# Interface edits in a minibinder against a Streptomyces Ig-like domain-containing protein

The target was an Ig-like domain-containing protein from Streptomyces.

Target sequence: MMGFLVGPGAVSAHAAANCSGNQHLHFQPGLKLQPVEPPNSQLPKVKVSTDGGTYSCPLPLGESMTVTSVSIDVFASCVTSRDPDGTIVLNWPQAHAQGDKTSTIKVASFGISNGPSSGSKLIIIGGDVQSGRFTGQKATIQVTATASDTTKCQTSQGLQDLTGVATAVFT

Starting binder sequence: NEEFERSRALITKQSTKNVKFLVASHRESMKTASPEEREMYQRSFEEALAQFKQIPEAQMRQVAEAERQ

Here is the predicted structure of the unmutated complex.
């Protein structure tokens, strides 16, 4: 297993792709700090989508990448999550073969952990590339939410929209 | 070689964009921050800024390793 980026300073030893950029995520309903009132402290089912994400990738050398679709159902709050199900679709506009111009990721994990800075959170999405470029590889997308984002978890609407600095790594 | 230099240039360009985005986002958040929120937002911003320096460093190491091979 190659190293995965967990947090901004993590080092991936061998990656087919290593990208950074900005990623938008939309949560419906918004993520809240606590899941629910007792006795039903059950996590709500949240639909995760995106208005887009754009990345520059030093690997593959000199490429760009965009995330065009996020469609995930997950039981989640701002502090924990379980049972993600869905897909992420990306474009690789500089790939040579037409079949390599997209990747489709089957989501296998969706995590929310404390970021390395006070009040920040990392949203970490992992999955397997099911089709297109890098089929058979693992993909990890990390999105940083700062304290100004995470304080929205305490509002009645919750955290509905997050645009953060993100990394995407394929191994 | 040209492709490795292009990748290094992309690392730097994207790092600059990430910092600019963080600064702009911080500015917007501070416009409506309560007195209680301002100190927390400032600390979170400063820590995030420091962390974002680590991304280009890790990416530069990967490009250098690829070039040696």
């Amino acid at each position: 297993m190659m190293g995965f980026l967990v947090g901004p300073g993590a080092v991936s030893a061998h990656a087919a792709a290593n990208c950074s950029g900005n990623q938008h995520l939309h949560f419906q309903p918004g993520l809240k700090l606590q899941p629910v009132e007792p006795p039903n402290s059950q996590l709500p089912k949240v639909k995760v989508s995106t208005d887009g994400g754009t990345y520059s990738c030093p690997l593959p050398l000199g490429e760009s990448m965009t995330v065009t679709s996020v469609s995930i159902d997950v039981f989640a709050s701002c502090v924990t999550s379980r049972d993600p199900d869905g897909t992420i679709v990306l474009n690789w506009p500089q790939a040579h073969a037409q079949g390599d111009k997209t990747s489709t990721i089957k989501v296998a994990s969706f995590g929310i952990s404390n970021g390395p800075s006070s009040g920040s959170k990392l949203i970490i999405i992992g999955g397997d590339v099911q089709s297109g470029r890098f089929t058979g590889q693992k993909a990890t997308i990390q999105v940083t939410a700062t304290a100004s984002d995470t304080t929205k978890c305490q509002t009645s609407q919750g955290l509905q929209d997050l645009t953060g600095v993100a990394t995407a790594v394929f191994t | 070689n040209e492709e490795f230099e292009r990748s290094r240039a992309l690392i730097t360009k994207q790092s600059t964009k990430n910092v600019k985005f963080l600064v702009a986002s911080h500015r917007e958040s501070m416009k409506t921050a309560s007195p209680e929120e301002r100190e927390m937002y400032q600390r979170s911003f400063e820590e995030a800024l420091a962390q974002f320096k680590q991304i280009p460093e890790a990416q530069m190491r990967q490009v250098a390793e690829a070039e040696r091979q």

All structures and effects on binding described here came from a predictive model, and none was measured in the laboratory.

Round 1. E36G/Y41F/Q59N altered helix 2 of the starting design, the current lead. Tyr41 had rested against target Ala147, Ser148 and Thr151, hydrogen-bonding to the last; Gln59 had touched target Pro58, and Glu36 had no stable partner. Predicted affinity fell. The variant could not be placed reliably, although glycine may have weakened the helix.

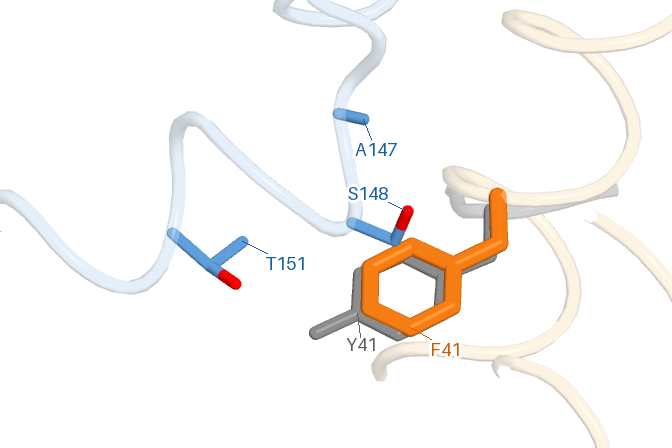
Y41F beside target Ala147, Ser148 and Thr151, with the old side chain gray, the new one orange and target residues blue. Dashes in these pictures mark polar contacts in a single prediction; the text follows the consensus of the predictions, so the two can differ.

Round 2. E47D/Q51P/Q54E changed Glu47, which lay against target Ser117, Gln51, which grazed target Pro116, and the non-contacting Gln54. The variant was inferior by the score. Its binding mode was uncertain; proline, lacking a backbone amide hydrogen, plausibly disrupted helix 2.

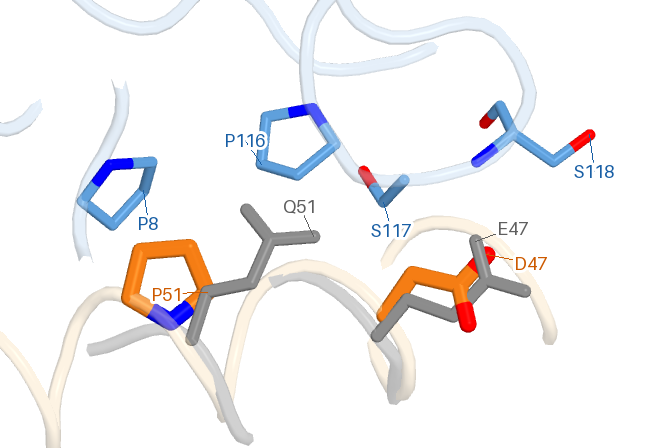
E47D/Q51P overlaid on the earlier pose, near target Pro116, Ser117 and Ser118.

Round 3. Y41Q/E47L/I55L replaced three helix 2 residues that met the target around Ala147, Ser117 and Thr167, respectively. This lowered predicted affinity. No dependable complex emerged, but losing the broad aromatic surface at position 41 was one possible cause.

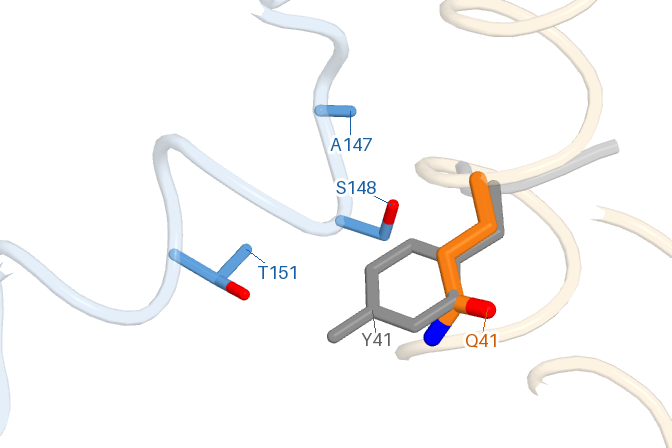
Y41Q overlaid on the earlier pose, near target Ala147, Ser148 and Thr151.

Round 4. Before R6M/F21Y/Q59R, Arg6 had skimmed target Gly62, Phe21 had covered target Asn22, Thr163 and Gly164, and Gln59 had met target Pro58. The result was inferior by the score. With its placement unresolved, contacts offered no explanation.

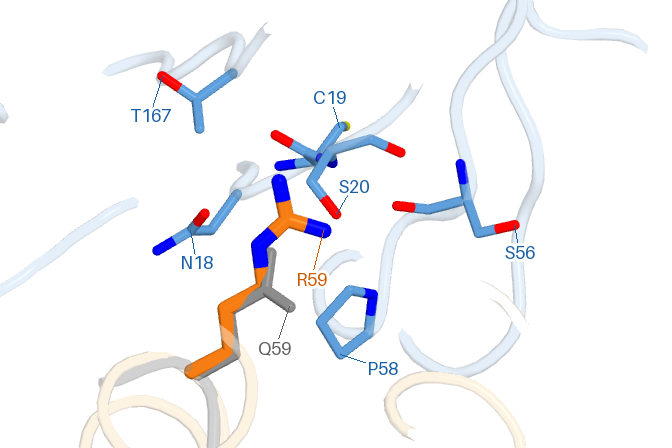
Q59R overlaid on the earlier pose, near target Asn18, Ser20 and Pro58.

Round 5. Q14L/E47V/Q54L made three polar positions hydrophobic. Gln14 in helix 1 had lain across target strand residues Ser20, Gly21 and Ser56, and Glu47 against target Ser117, while Gln54 had no regular partner. Predicted affinity dropped. The geometry was uncertain, but valine's low helix propensity may have contributed.

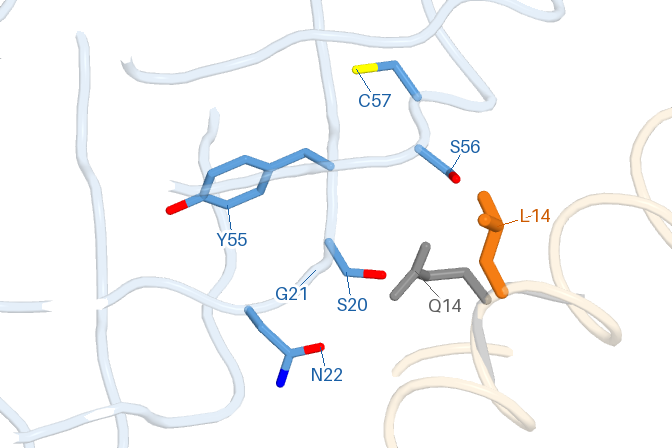
Q14L overlaid on the earlier pose, near target Ser20, Gly21 and Ser56.

Round 6. F21Y/L22M/E47Q/Q54F involved Phe21, over target Asn22, Thr163 and Gly164, Glu47, beside target Ser117, and two residues without persistent contacts. By the score, it was inferior to the current lead. The model settled on no clear arrangement, leaving the cause open.

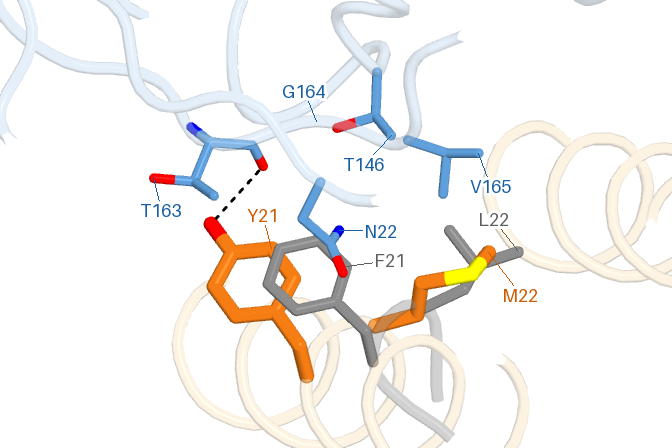
F21Y/L22M near target Asn22, Thr163, Gly164 and Val165.

Round 7. E47M/Q51F/R61I put hydrophobic side chains along helix 2, where Glu47 had touched target Ser117, Gln51 had brushed target Pro116, and Arg61 had made no lasting contact. Predicted affinity fell. No reliable pose was obtained, though methionine may have been a poor substitute for a carboxylate beside the target's serine-rich loop.

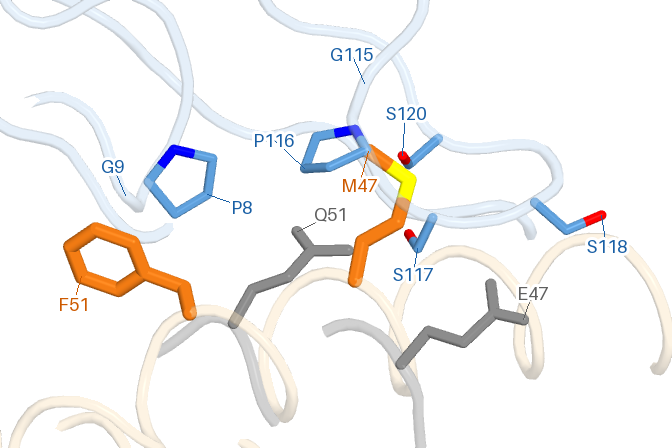
E47M/Q51F overlaid on the earlier pose, near target Pro8, Pro116, Ser117 and Ser118.

Round 8. S25K/Y41F/R61A removed the Tyr41 hydroxyl that bonded to target Thr151 and replaced two residues without steady contacts. Predicted affinity rose sharply, and the variant became the current lead. Lys25 in helix 1 formed a salt bridge with target Asp149 and a hydrogen bond to the target Thr163 backbone. Phe41 retained the ring's packing, Leu10 gained target Pro58, and Ser29 lost its bond to target Ser148. Lysine's reach and charge were the likeliest explanation, although no edit was tested alone.

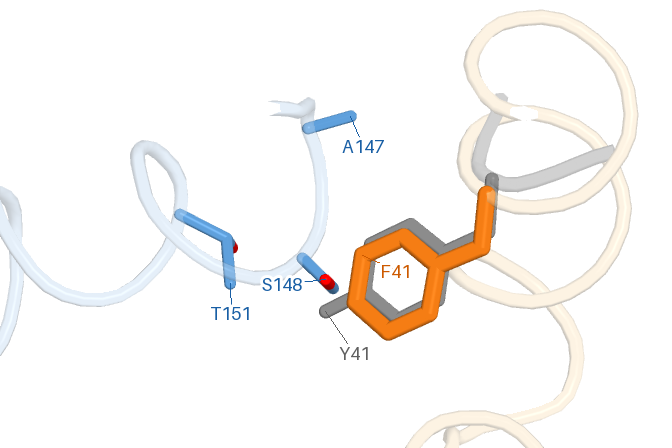
Y41F beside target Ala147, Ser148 and Thr151.

Round 9. K25Y/E37Q/E47H/V63W exchanged the lysine paired with target Asp149 and the glutamate bonded to the target Ser118 backbone. Glu37 had grazed target Thr151, and Val63 had touched target Leu59. The variant was far inferior by the score. It had no well-defined pose, possibly in part because tyrosine could not supply the salt bridge.

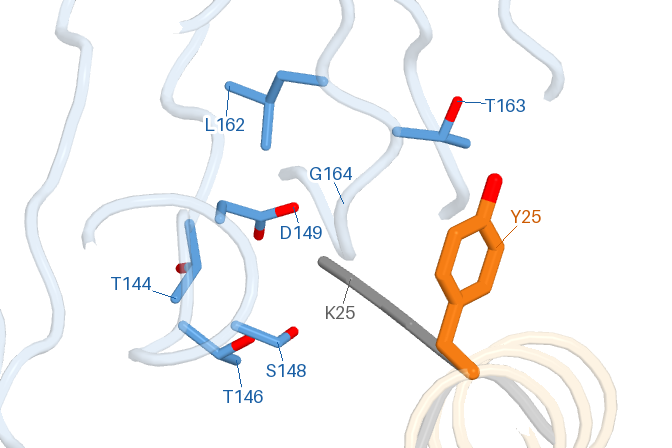
K25Y overlaid on the earlier pose, near target Thr146, Asp149 and Thr163.

Round 10. N18Q/K25S/S44F/E47D changed binder Asn18, which rested on target Val165, and three residues bonded to the target backbone: Lys25 at Thr163, Ser44 at Ser118 and Ala147, and Glu47 at Ser118. Predicted affinity fell steeply. The binder adopted a different pose, with Gln18 bonded to target Asn18, Ser25 bonded to the target Asn114 backbone, Phe44 on target Gly111, and Asp47 disengaged. Removing several polar anchors together probably undid the original arrangement.

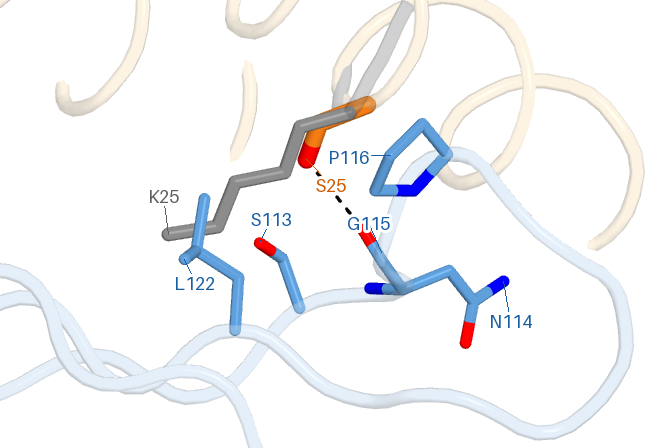
K25S near target Asn114 and Gly115, with the old binder overlaid on the new pose.

Round 11. L10R/F41L/V63Y/E65Q replaced Leu10, on target Ser56, Pro58 and Gly62; Phe41, on target Ala147, Ser148 and Thr151; Val63, on target Leu59; and the non-contacting Glu65. The design proved markedly inferior by the score. Arg10 bonded to the target Pro58 backbone and Tyr63 to target Asn18, but the binder shifted. Leu41 missed target Thr151, Ser7 left target Pro58, and Met40 left target Ala147, losses that apparently outweighed the new bonds.

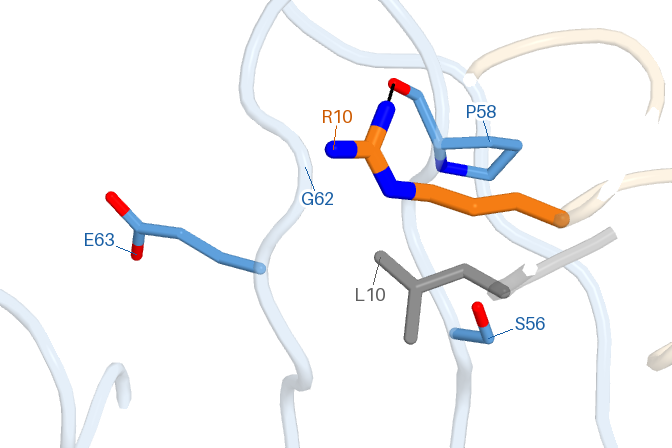
L10R near target Ser56, Pro58, Gly62 and Glu63.

Round 12. S7A/L10Y/K25L/Q51A altered Ser7 and Leu10, both against target Pro58, Lys25, paired with target Asp149, and Gln51, on target Pro116. A large fall in predicted affinity followed. The complex was poorly defined, but leucine could make neither of Lys25's polar interactions, which probably mattered.

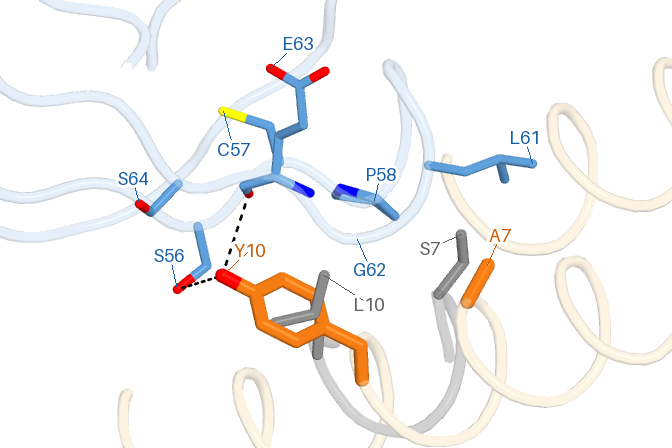
S7A/L10Y near target Ser56, Pro58, Leu61 and Gly62.

Round 13. N18M/E37D/M40L/Q51Y changed residues that had touched target Val165, Thr151 (lightly), Ala147 and Pro116, respectively. The variant was superior by the score and became the current lead. Tyr51 lay against target Gly7, Pro8 and Pro116 and hydrogen-bonded to the Gly7 backbone. Leu40 added target Ser118, while Arg43 and Ser44 gained bonds to target Ser118 and Ser117; Met18 and Asp37 made only marginal contact. Ring packing against prolines and fuller bonding to the serine loop may both have helped.

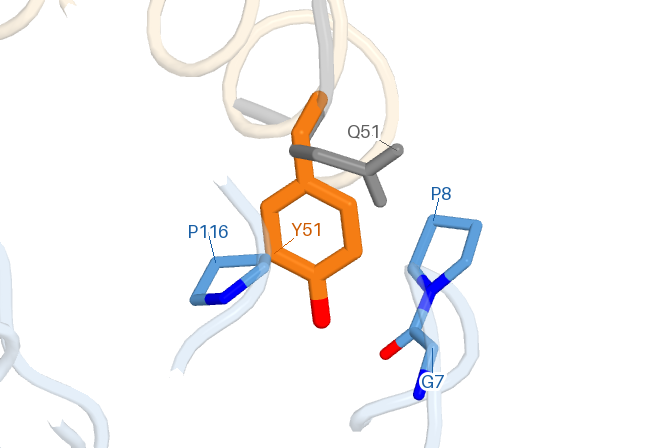
Q51Y beside target Gly7, Pro8 and Pro116.

Round 14. I11T/F21Y/D37E/Q59H affected Ile11 and Gln59, both on target Pro58, Phe21, spanning target Asn22 and Thr163 to Val165, and Asp37, just reaching target Thr151. Predicted affinity fell substantially. As with both earlier F21Y variants, no trustworthy pose emerged, suggesting that the added hydroxyl fitted poorly, although other edits always accompanied it.

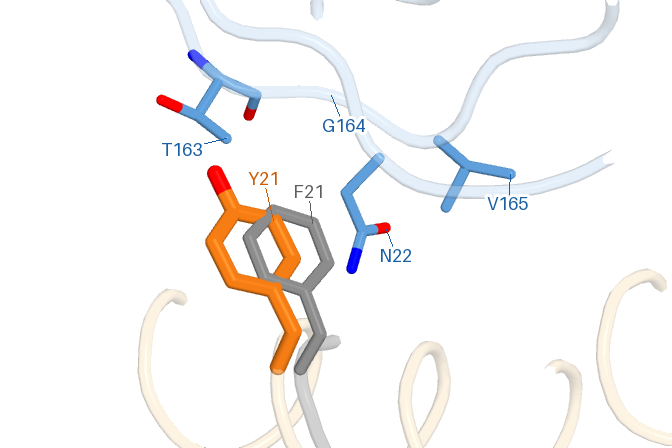
F21Y overlaid on the earlier pose, near target Asn22, Thr163, Gly164 and Val165.

Round 15. S7A/I11L/F21N/A66L replaced Ser7, bonded to the target Pro58 backbone, Ile11, against the same proline, Phe21, over target Asn22 and Thr163 to Val165, and the non-contacting Ala66. Predicted affinity rose, and all four edits were carried forward. Ala7 met target Leu61, Leu11 covered target Ser56 and Pro58, Asn21 stayed against target Asn22, and Leu66 made only glancing contact. Gln14 and Met18 gained target Tyr55 and Gly21, suggesting that helix 1 sat better on the strands despite some contacts lost elsewhere.

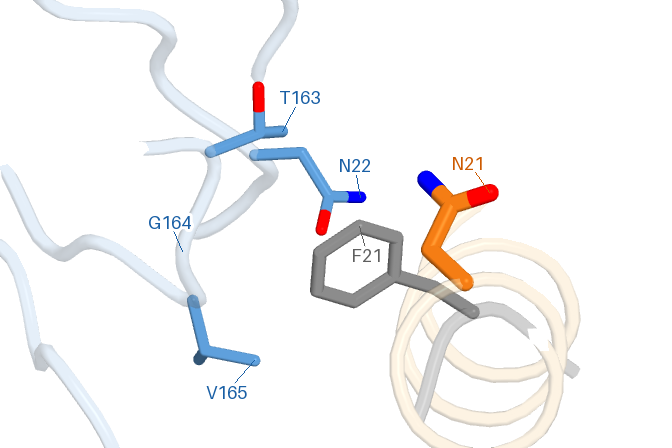
F21N near target Asn22, Thr163, Gly164 and Val165.

Round 16. A48M/F52I/P56F edited the middle of helix 2. Ala48 had scarcely reached target Ser117 and Thr146, Phe52 had rested on target Thr144 and Val165, and Pro56 had no steady partner. Superior by the score, this design became the current lead. Met48 spanned target Ser117, Thr144 and Val165, and both Ile52 and Tyr51 touched that valine, although Ser44 lost target Ala147. Flexible methionine plausibly filled space that alanine had left open, and removing proline may have steadied the helix.

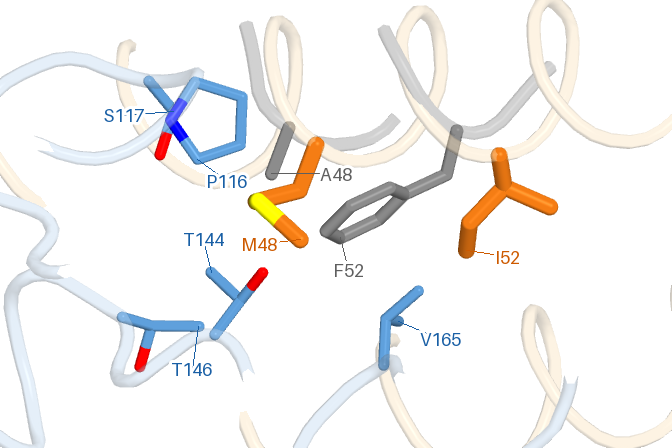
A48M/F52I near target Ser117, Thr144 and Val165.

Round 17. Q14M/S44D/Q59N/Q62M replaced residues hydrogen-bonded to target Ser56, Ser117, Ser20 and Asn18, respectively. Predicted affinity was essentially unchanged, and the current lead was retained. Asp44 and Asn59 kept the bonds to target Ser117 and Ser20, while Met14 lay across target Gly21 and Thr54 to Ser56, and Met62 against target Asn18 and Pro58. Added packing seemingly offset the lost glutamine bonds.

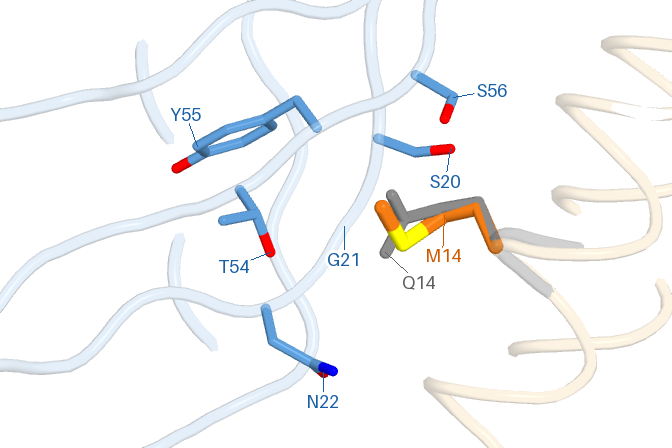
Q14M near target Gly21, Thr54, Tyr55 and Ser56.

Round 18. F41H/M48A/I55W/A58S changed Phe41, on target Ala147, Ser148 and Thr151; Met48, on target Ser117, Thr144 and Val165; Ile55, grazing target Ser20, Val165 and Thr167; and the non-contacting Ala58. The outcome was far inferior by the score. His41 bonded to target Thr151 and Trp55 reached target Leu5, Gly9 and Ser20, but Ala48 made little contact and the start of helix 1 left target Leu61. Lost central packing and the bulk of tryptophan were plausible causes.

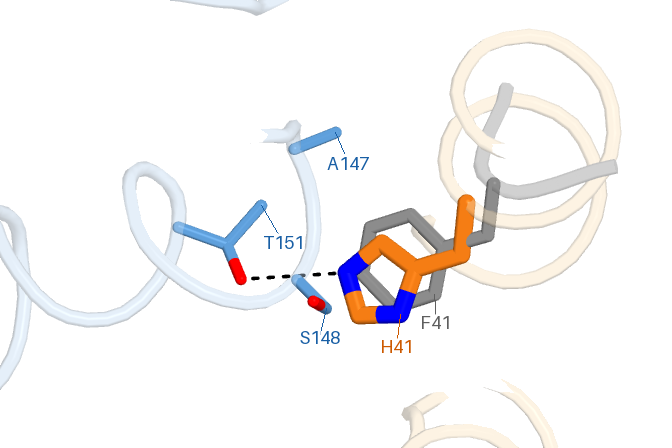
F41H beside target Ala147, Ser148 and Thr151.

Round 19. E3Y/K25Q/S29R altered Glu3, on target Leu61, Lys25, bonded to target Asp149 and Thr163, and Ser29, brushing target Ser148. The variant was about level by the score and was not adopted. Tyr3 only skimmed target Leu61, and Gln25 bonded to target Thr146 and the Thr163 backbone. Arg29 bonded to target Ser148 and took over the salt bridge to target Asp149, which probably compensated for the lysine despite the nearby positive charge of target Lys152.

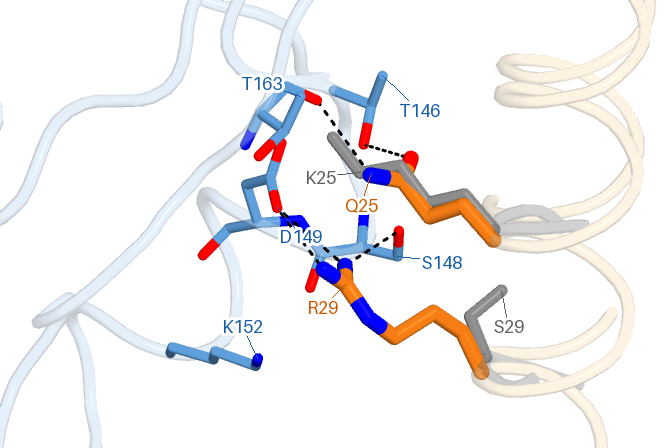
K25Q/S29R near target Thr146, Ser148, Asp149, Lys152 and Thr163.

The best design overall came from round 16 and combined the edits of rounds 8, 13, 15 and 16. Its predicted affinity was far above that of the starting design, and its interface was modelled with confidence.

Final binder sequence: NEEFERARALLTKQSTKMVKNLVAKHRESMKTASPEDRELFQRSFEEMLAYIKQIFEAQMAQVAELERQ

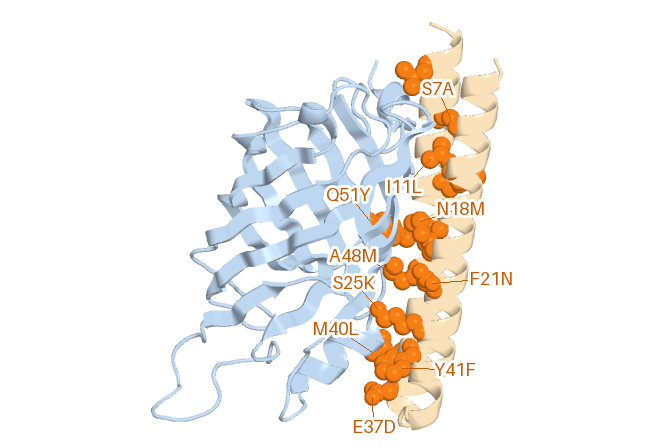
The final complex, with the target pale blue, the binder pale orange and side chains that differ from the start as orange spheres.

Because edits always came in groups, the preferences of single positions remained inferences. On helix 1, the predictions favored a long cationic side chain within reach of target Asp149, either Lys25 or Arg29 accompanied by Gln25. They also favored alanine at position 7 and leucines at 10 and 11 along the target loop from Pro58 to Gly62, glutamine or methionine at 14 over the strands, and asparagine at 21 beside target Asn22.

On helix 2, the predictions favored Phe41 against the short target helix around Ala147, and a largely hydrophobic cluster of Met48, Tyr51 and Ile52 around target Val165. Polar Arg43, Ser44 and Glu47 suited target Ser117 and Ser118, and an amide at position 59 suited target Ser20. The binder changes to avoid, all associated with lower predicted affinity, were dropping the salt bridge without a replacement, substituting Glu47, introducing Tyr21, enlarging Leu10, shrinking Met48, placing proline at 51, and putting glutamine, leucine or histidine at 41.